Interviewer: The target is an HxlR-family transcriptional regulator from Bacteroidota, and its site spans helices, strands and loops.

Target sequence: MYIPKIEKHYDCGIKVTMDIIGGKWKPCIINNIYKGIKRPSDLQRAIPYASRRSLNTQLSELIEHGVIQKKVYPVLPLKVEYELTEFGNCLLPLTLHMEQWGNEHKDQFFAMLDGNAVLKED

Starting nanobody: EVQLVESGGGLVQPGGSLRLSCAASGFTFDFFDVIGWVRRAPGKGEELVAYIFIDTGTTDYADSVKGRFTISADISKNTAYLQMNSLRVEDTAVYYCAKHDLLSEDDSVHWGQGTLVTVSS

The two are predicted to dock like this:
């Protein structure tokens, strides 16, 4: 009988958070839906570097985790919109702060990746 | 080059069953595809009777067919199916297979040519 190495017993709250929103695009998806970008085609345009497979997988996981839900208007062409759940809205302060921090520090980070010396300030 | 070909229609008595097939060619079913069945009865508008999301297998049905019809897809055969049980005279219609890519900007729908289902004594 195999017992999983890690049970549903978390030692660190960050691990719980990463289990919910961990993924290259999930915080981006959450923030875009908050901003009114709710249709699959609009999300793909807003996140052009996400492959179709990655976008599909991460939307599906966000639904499974109760962060977003899918609203279907049963007409052809089928209209599908994603919405934040109540639980998903609780995550917004975190994901919005992640975006803000990233935007404030991206140029410094990219300069470090290019192998250029980071200017040292006293 | 993108084609959907329906088959399996025919004449059947009330209470009978038919299985419709929708074979796709020129494309492969993908994560954001939705496959649906639409019927048009003489003198009536179009009715979306069933649809399936390819990525999850999630389905839904019009109230008029719920419990009697079952939509499914076999991705390996690039084919969708509509199992129609307990058929009634009012189910008589031309049945069309339709495909919609949720990532499509123009909301275009690809349609098959239709297959006639006649339910009569």
């Amino acid at each position: 009988m195999y017992i999983p190495k890690i049970e549903k017993h978390y030692d660190c709250g960050i691990k719980v958070t990463m289990d919910i929103i961990g993924g290259k695009w999930k915080p981006c998806i959450i923030n875009n839906i908050y901003k009114g970008i709710k249709r699959p085609s609009d999300l793909q345009r807003a996140i052009p570097y996400a492959s179709r497979r990655s976008l599909n997988t991460q939307l599906s996981e966000l639904i499974e985790h109760g962060v977003i839900q899918k609203k279907v208007y049963p007409v052809l062409p089928l209209k599908v919109e994603y919405e934040l759940t109540e639980f998903g809205n609780c995550l917004l302060p975190l994901t919005l702060h992640m975006e803000q921090w990233g935007n404030e520090h991206k140029d410094q980070f990219f300069a470090m990746l290019d192998g250029n010396a980071v200017l040292k300030e006293d | 080059e993108v084609q959907l070909v329906e088959s399996g229609g025919g004449l059947v008595q009330p209470g009978g069953s038919l299985r419709l097939s929708c074979a796709a060619s020129g494309f492969t079913f993908d994560f954001f595809d939705v496959i649906g069945w639409v019927r048009r009865a003489p003198g009536k508008g179009e009715e979306l009777v069933a649809y399936i999301f390819i990525d999850t297998g999630t389905t839904d049905y019009a109230d008029s067919v719920k419990g009697r019809f079952t939509i499914s897809a076999d991705i390996s055969k690039n084919t969708a199916y509509l199992q129609m049980n307990s058929l009634r005279v009012e189910d008589t219609a031309v049945y069309y297979c339709a495909k919609h890519d949720l990532l499509s900007e123009d909301d275009s729908v690809h349609w098959g040519q239709g297959t006639l289902v006649t339910v009569s004594s």

How should we read the results?

Designer: Nothing here is synthesized or tested; all structures and binding effects are predictions. Numbering is sequential along each chain, without an antibody scheme. Substitutions are always in the binder, and each round is compared with the reference, the best design so far.

Interviewer: What happens with F53->W/H100->V, in CDR2 and CDR3?

Designer: The pair is predicted to be very damaging. Binder F53 lies against the target's strands, while H100 hydrogen-bonds to the backbone of target L78, which a valine side chain cannot do. No reliable pose emerges, so the cause is uncertain.

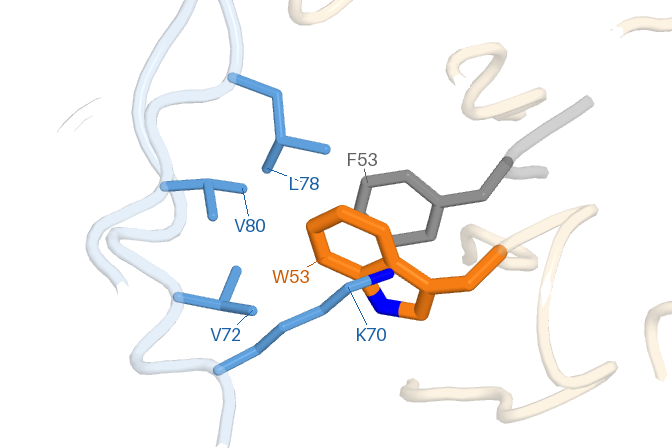
F53->W beside target K70, V72, L78 and V80, with the old side chain gray, the new orange and target residues blue. Dashes in these pictures mark polar contacts in a single prediction; the discussion ignores those that don't recur across predictions.

Interviewer: And F31->I/Y51->M/D101->E, one in each CDR?

Designer: The calculation strongly disfavors them. Originally, F31 meets a target helix, Y51 covers target V72, P74 and L78, and D101 pairs with target R52. The variant cannot be placed confidently, leaving the individual effects unknown.

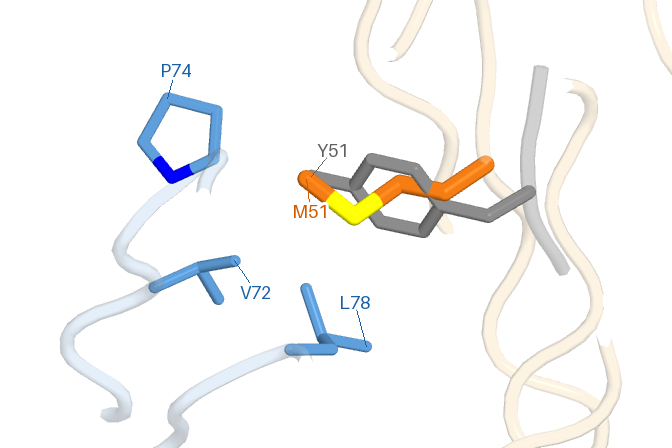
Y51->M beside target V72, P74 and L78.

Interviewer: What about V34->Y/F53->Y/V109->W?

Designer: By the model, binding is far less likely. The binder's valines sit against target loop residues L78 and P77. Large rings might crowd that loop, but there is no trustworthy pose to show it.

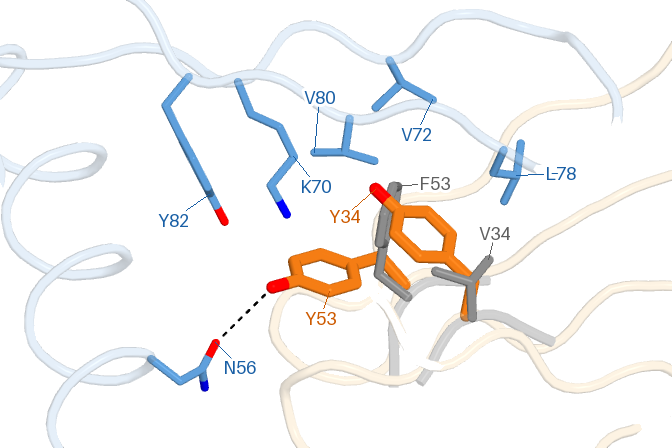
F53->Y/V34->Y near target K70, V72, L78 and V80.

Interviewer: How does D55->W/H100->N fare?

Designer: It is predicted to strengthen binding and becomes the reference. N100 preserves histidine's packing and hydrogen bond to the target L78 backbone with a smaller polar group, while W55 in CDR2 only grazes target N56. Binder D107 also gains a salt bridge to target K79. Neither substitution can be credited alone.

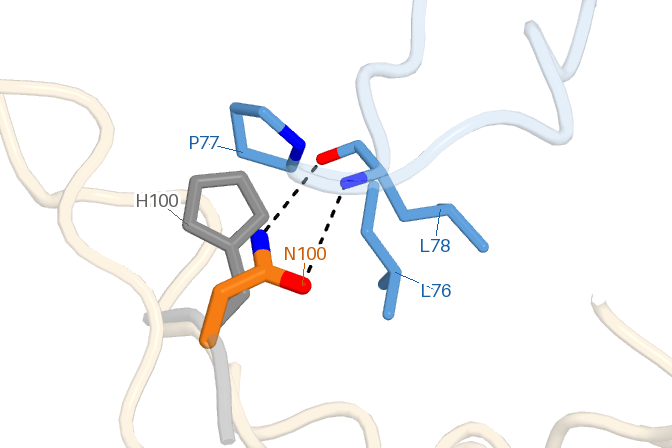
H100->N beside target L76, P77 and L78.

Interviewer: And V34->A/T56->D, in CDR1 and CDR2?

Designer: Predicted binding weakens sharply. A34 still meets target L78, and D56 gains a salt bridge to target K70. However, binder F31 loses target R52 and N56, and F32 loses target P40, which may outweigh the new charge pair.

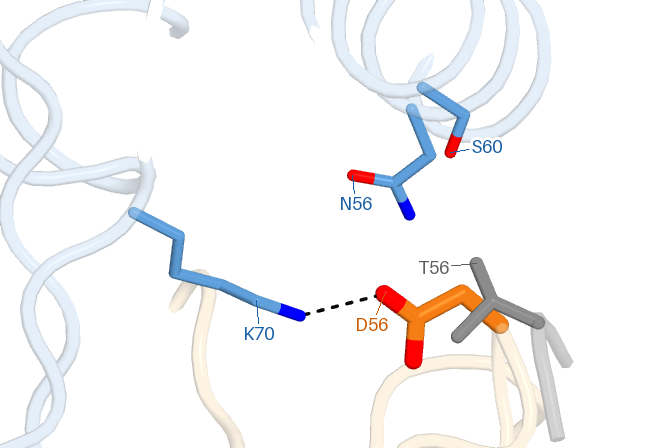
T56->D near target N56, S60 and K70.

Interviewer: What about V34->A/L103->Y?

Designer: This is predicted to be tolerated, without a gain, so the reference stays. In CDR3, Y103 keeps leucine's contacts with target P40 and R52, reaches Q44 and hydrogen-bonds to N56. Binder D30 loses its salt bridge to target R52, possibly offsetting that.

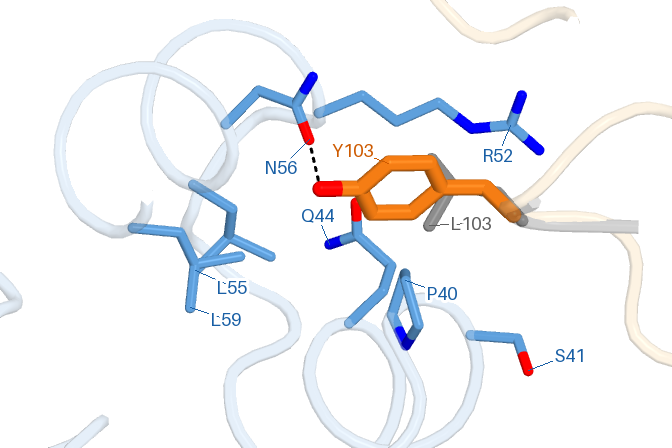
L103->Y among target P40, Q44, R52 and N56.

Interviewer: And T56->D/L103->Y?

Designer: The calculation favors this pair, and both carry forward. Y103 spreads over target P40, Q44, R52, L55 and N56, hydrogen-bonding to the last, while D56 merely brushes target K70. A ring with a hydroxyl plausibly suits this partly polar patch, though the previous round shows that the accompanying substitution matters.

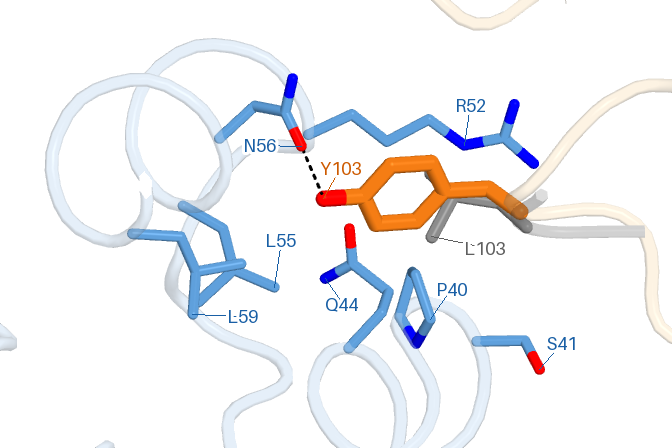
L103->Y among target P40, Q44, R52, L55 and N56.

Interviewer: What does F32->T/W55->D do?

Designer: Predicted binding is essentially unchanged, and the reference stands. Both rings give up packing on the target helix around R53. D55 hydrogen-bonds to target N56 and binder F31 regains target R52 and N56, which may compensate.

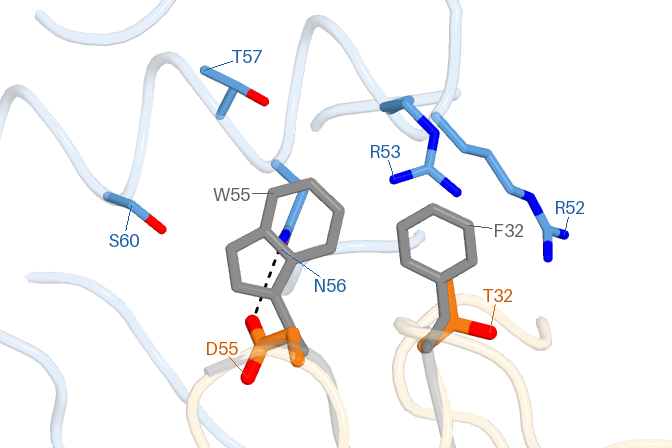
W55->D/F32->T near target R52, R53, N56, T57 and S60.

Interviewer: How about F32->I/Y103->F/D107->G?

Designer: That is predicted to weaken binding greatly. I32 makes no lasting contact, F103 lacks the hydroxyl that bonded to target N56, and G107 forfeits salt bridges to target R39 and K79. Any of these could contribute.

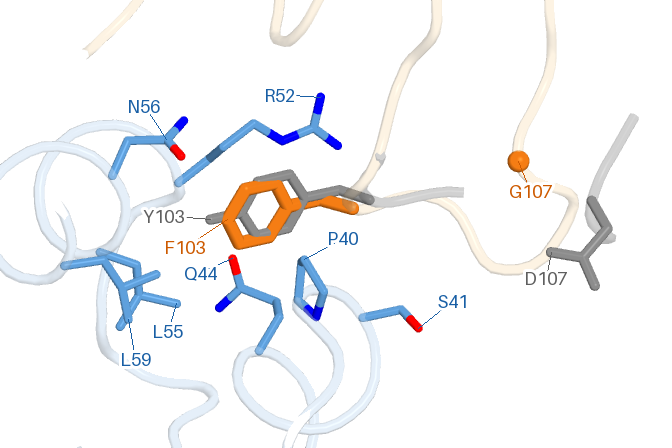
Y103->F/D107->G with target P40, R52, L55 and N56.

Interviewer: And F32->I/Y103->F/D107->E?

Designer: It too is strongly disfavored by the calculation. E107 keeps a salt bridge to target R39, but not K79. An acid here is evidently not enough when binder F32's packing and Y103's hydrogen bond are also gone.

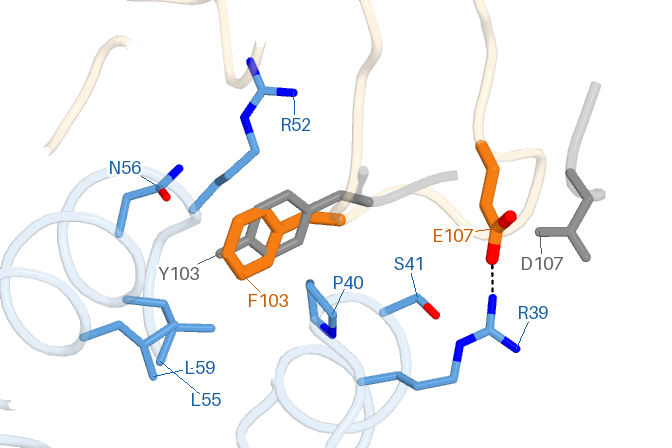
Y103->F/D107->E with target R39, P40, R52 and N56.

Interviewer: What comes of F31->L/V34->A/F53->L?

Designer: The set is predicted to be advantageous and becomes the reference. Position 31 stays peripheral, A34 retains target L78, and L53 keeps only target K70 among phenylalanine's partners. That lysine now forms a salt bridge with binder D56 and a hydrogen bond with T58, although D107 loses target R39. Smaller side chains may let CDR2 settle against the lysine, but their contributions cannot be separated.

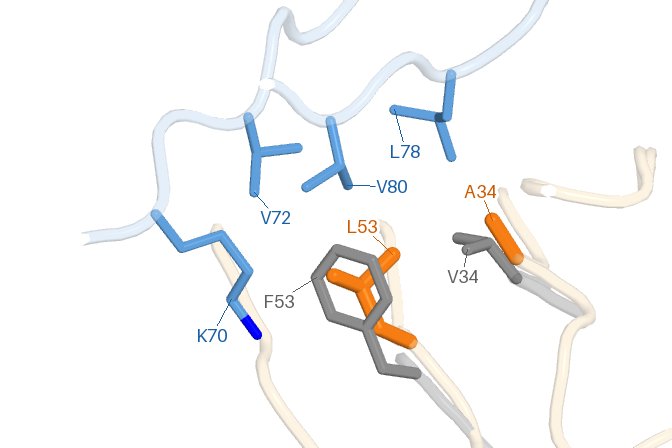
F53->L/V34->A beside target K70, V72, L78 and V80.

Interviewer: And N100->G/L102->I, within CDR3?

Designer: The model makes this variant less likely to bind. Glycine loses the packing on target P77 and L78 and the bond to the L78 backbone, while I102 only skims target V80, where leucine rested. CDR3's hold on this region probably loosens.

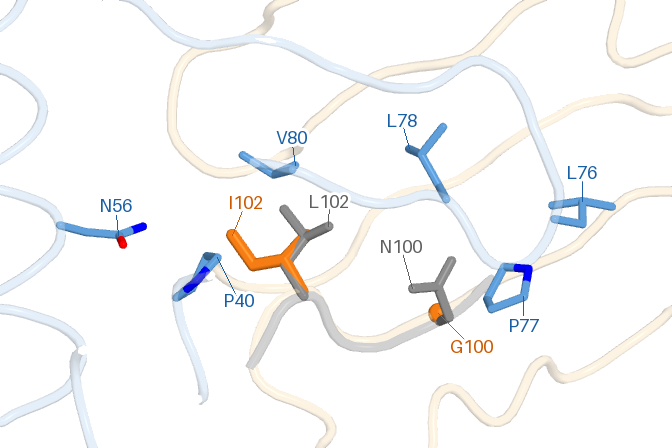
L102->I/N100->G near target P40, P77, L78 and V80.

Interviewer: What about D101->Y/Y103->E?

Designer: A large loss of binding is predicted. Y101 cannot replace aspartate's salt bridge to target R52. E103 leaves tyrosine's patch for target R39, S41 and R45, and the binder shifts. Those new polar contacts apparently do not repay the losses.

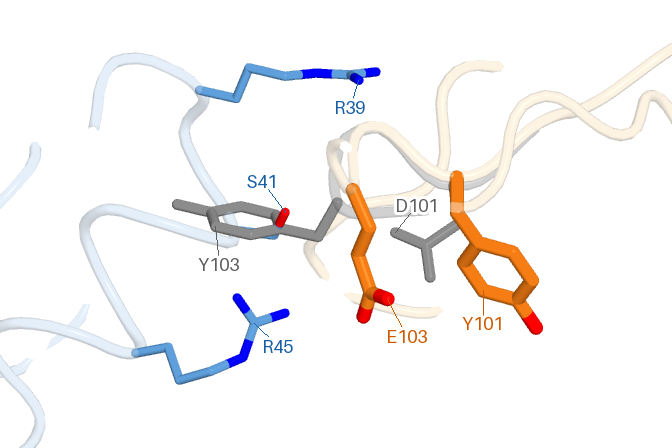
Y103->E/D101->Y near target R39, S41 and R45, with the old binder laid onto the new pose.

Interviewer: How does F32->I/N100->T/Y103->F turn out?

Designer: It is predicted to be highly damaging. I32 retains only target N56, T100 loses the bond to the target L78 backbone, and F103 packs without bonding to target N56. Threonine is polar but perhaps too short here. F32->I and Y103->F again appear together, so neither can be singled out.

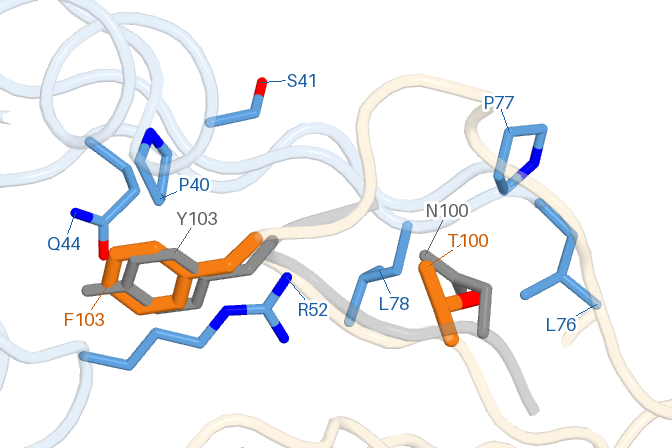
Y103->F/N100->T with target P40, Q44, R52, P77 and L78.

Interviewer: And L31->W/I35->M, in CDR1?

Designer: The calculation is indifferent, so the reference remains. W31 finds no stable partner, and M35, like isoleucine, hardly reaches target L78. Both seem too peripheral to matter much here.

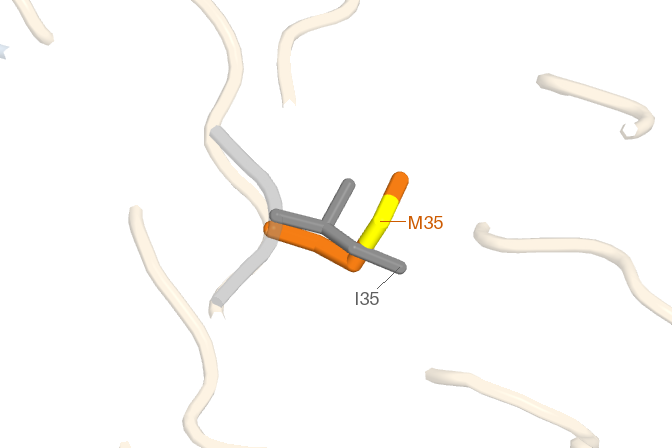
I35->M, with no target residue close enough to draw.

Interviewer: What happens with F32->D/W55->Y?

Designer: It is predicted to weaken binding. D32 gains a salt bridge to target R52 and a hydrogen bond to N56 but loses packing on R53. Y55 bonds to target T57 instead of S60. The contacts do not clearly explain this, since removing both rings was tolerated in an earlier reference.

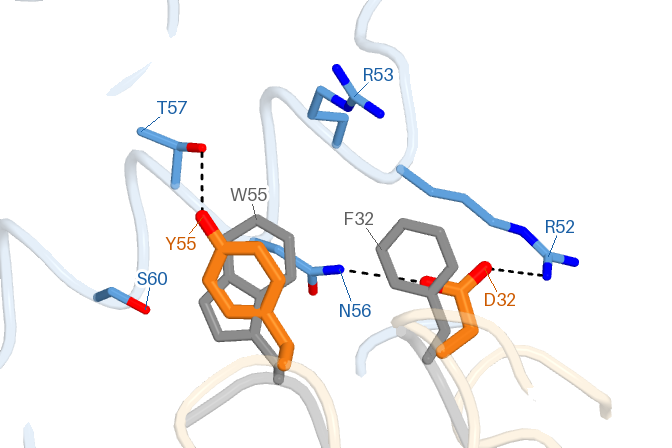
W55->Y/F32->D near target R52, R53, N56, T57 and S60.

Interviewer: Which design is best overall?

Designer: The one carrying F31->L/V34->A/F53->L/D55->W/T56->D/H100->N/L103->Y. By the model, it is far more likely to bind than the start, and its interface is confidently predicted.

Its sequence: EVQLVESGGGLVQPGGSLRLSCAASGFTFDLFDAIGWVRRAPGKGEELVAYILIWDGTTDYADSVKGRFTISADISKNTAYLQMNSLRVEDTAVYYCAKNDLYSEDDSVHWGQGTLVTVSS

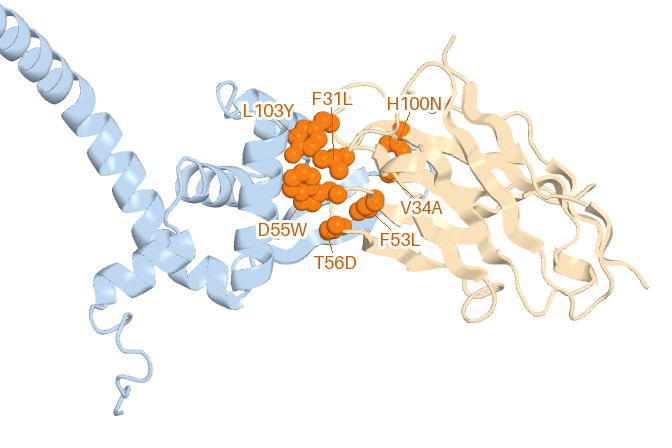
The final complex, with the target pale blue, the binder pale orange and side chains differing from the start as orange spheres.

Interviewer: What does this target want from a binder?

Designer: The predictions favor nonpolar cover for the target stretch from V72 to V80, supplied by binder A34, Y51, L102 and V109 and framework V38, L48 and W111. They favor a side chain at binder position 100 that bonds to the target L78 backbone, as asparagine does, and tyrosine at 103 to pack and bond to target N56. Binder acids D56, D101, E105 and D107 match target K70, R52, R45 and K79, respectively. Binder F32 and W55 cover the helix, though one polar pair is tolerated there.

The calculation disfavors combinations that enlarge binder position 53, remove the hydrogen bonds at 100 or 103, or replace D101. An added salt bridge is no assurance of better predicted binding when packing is lost elsewhere.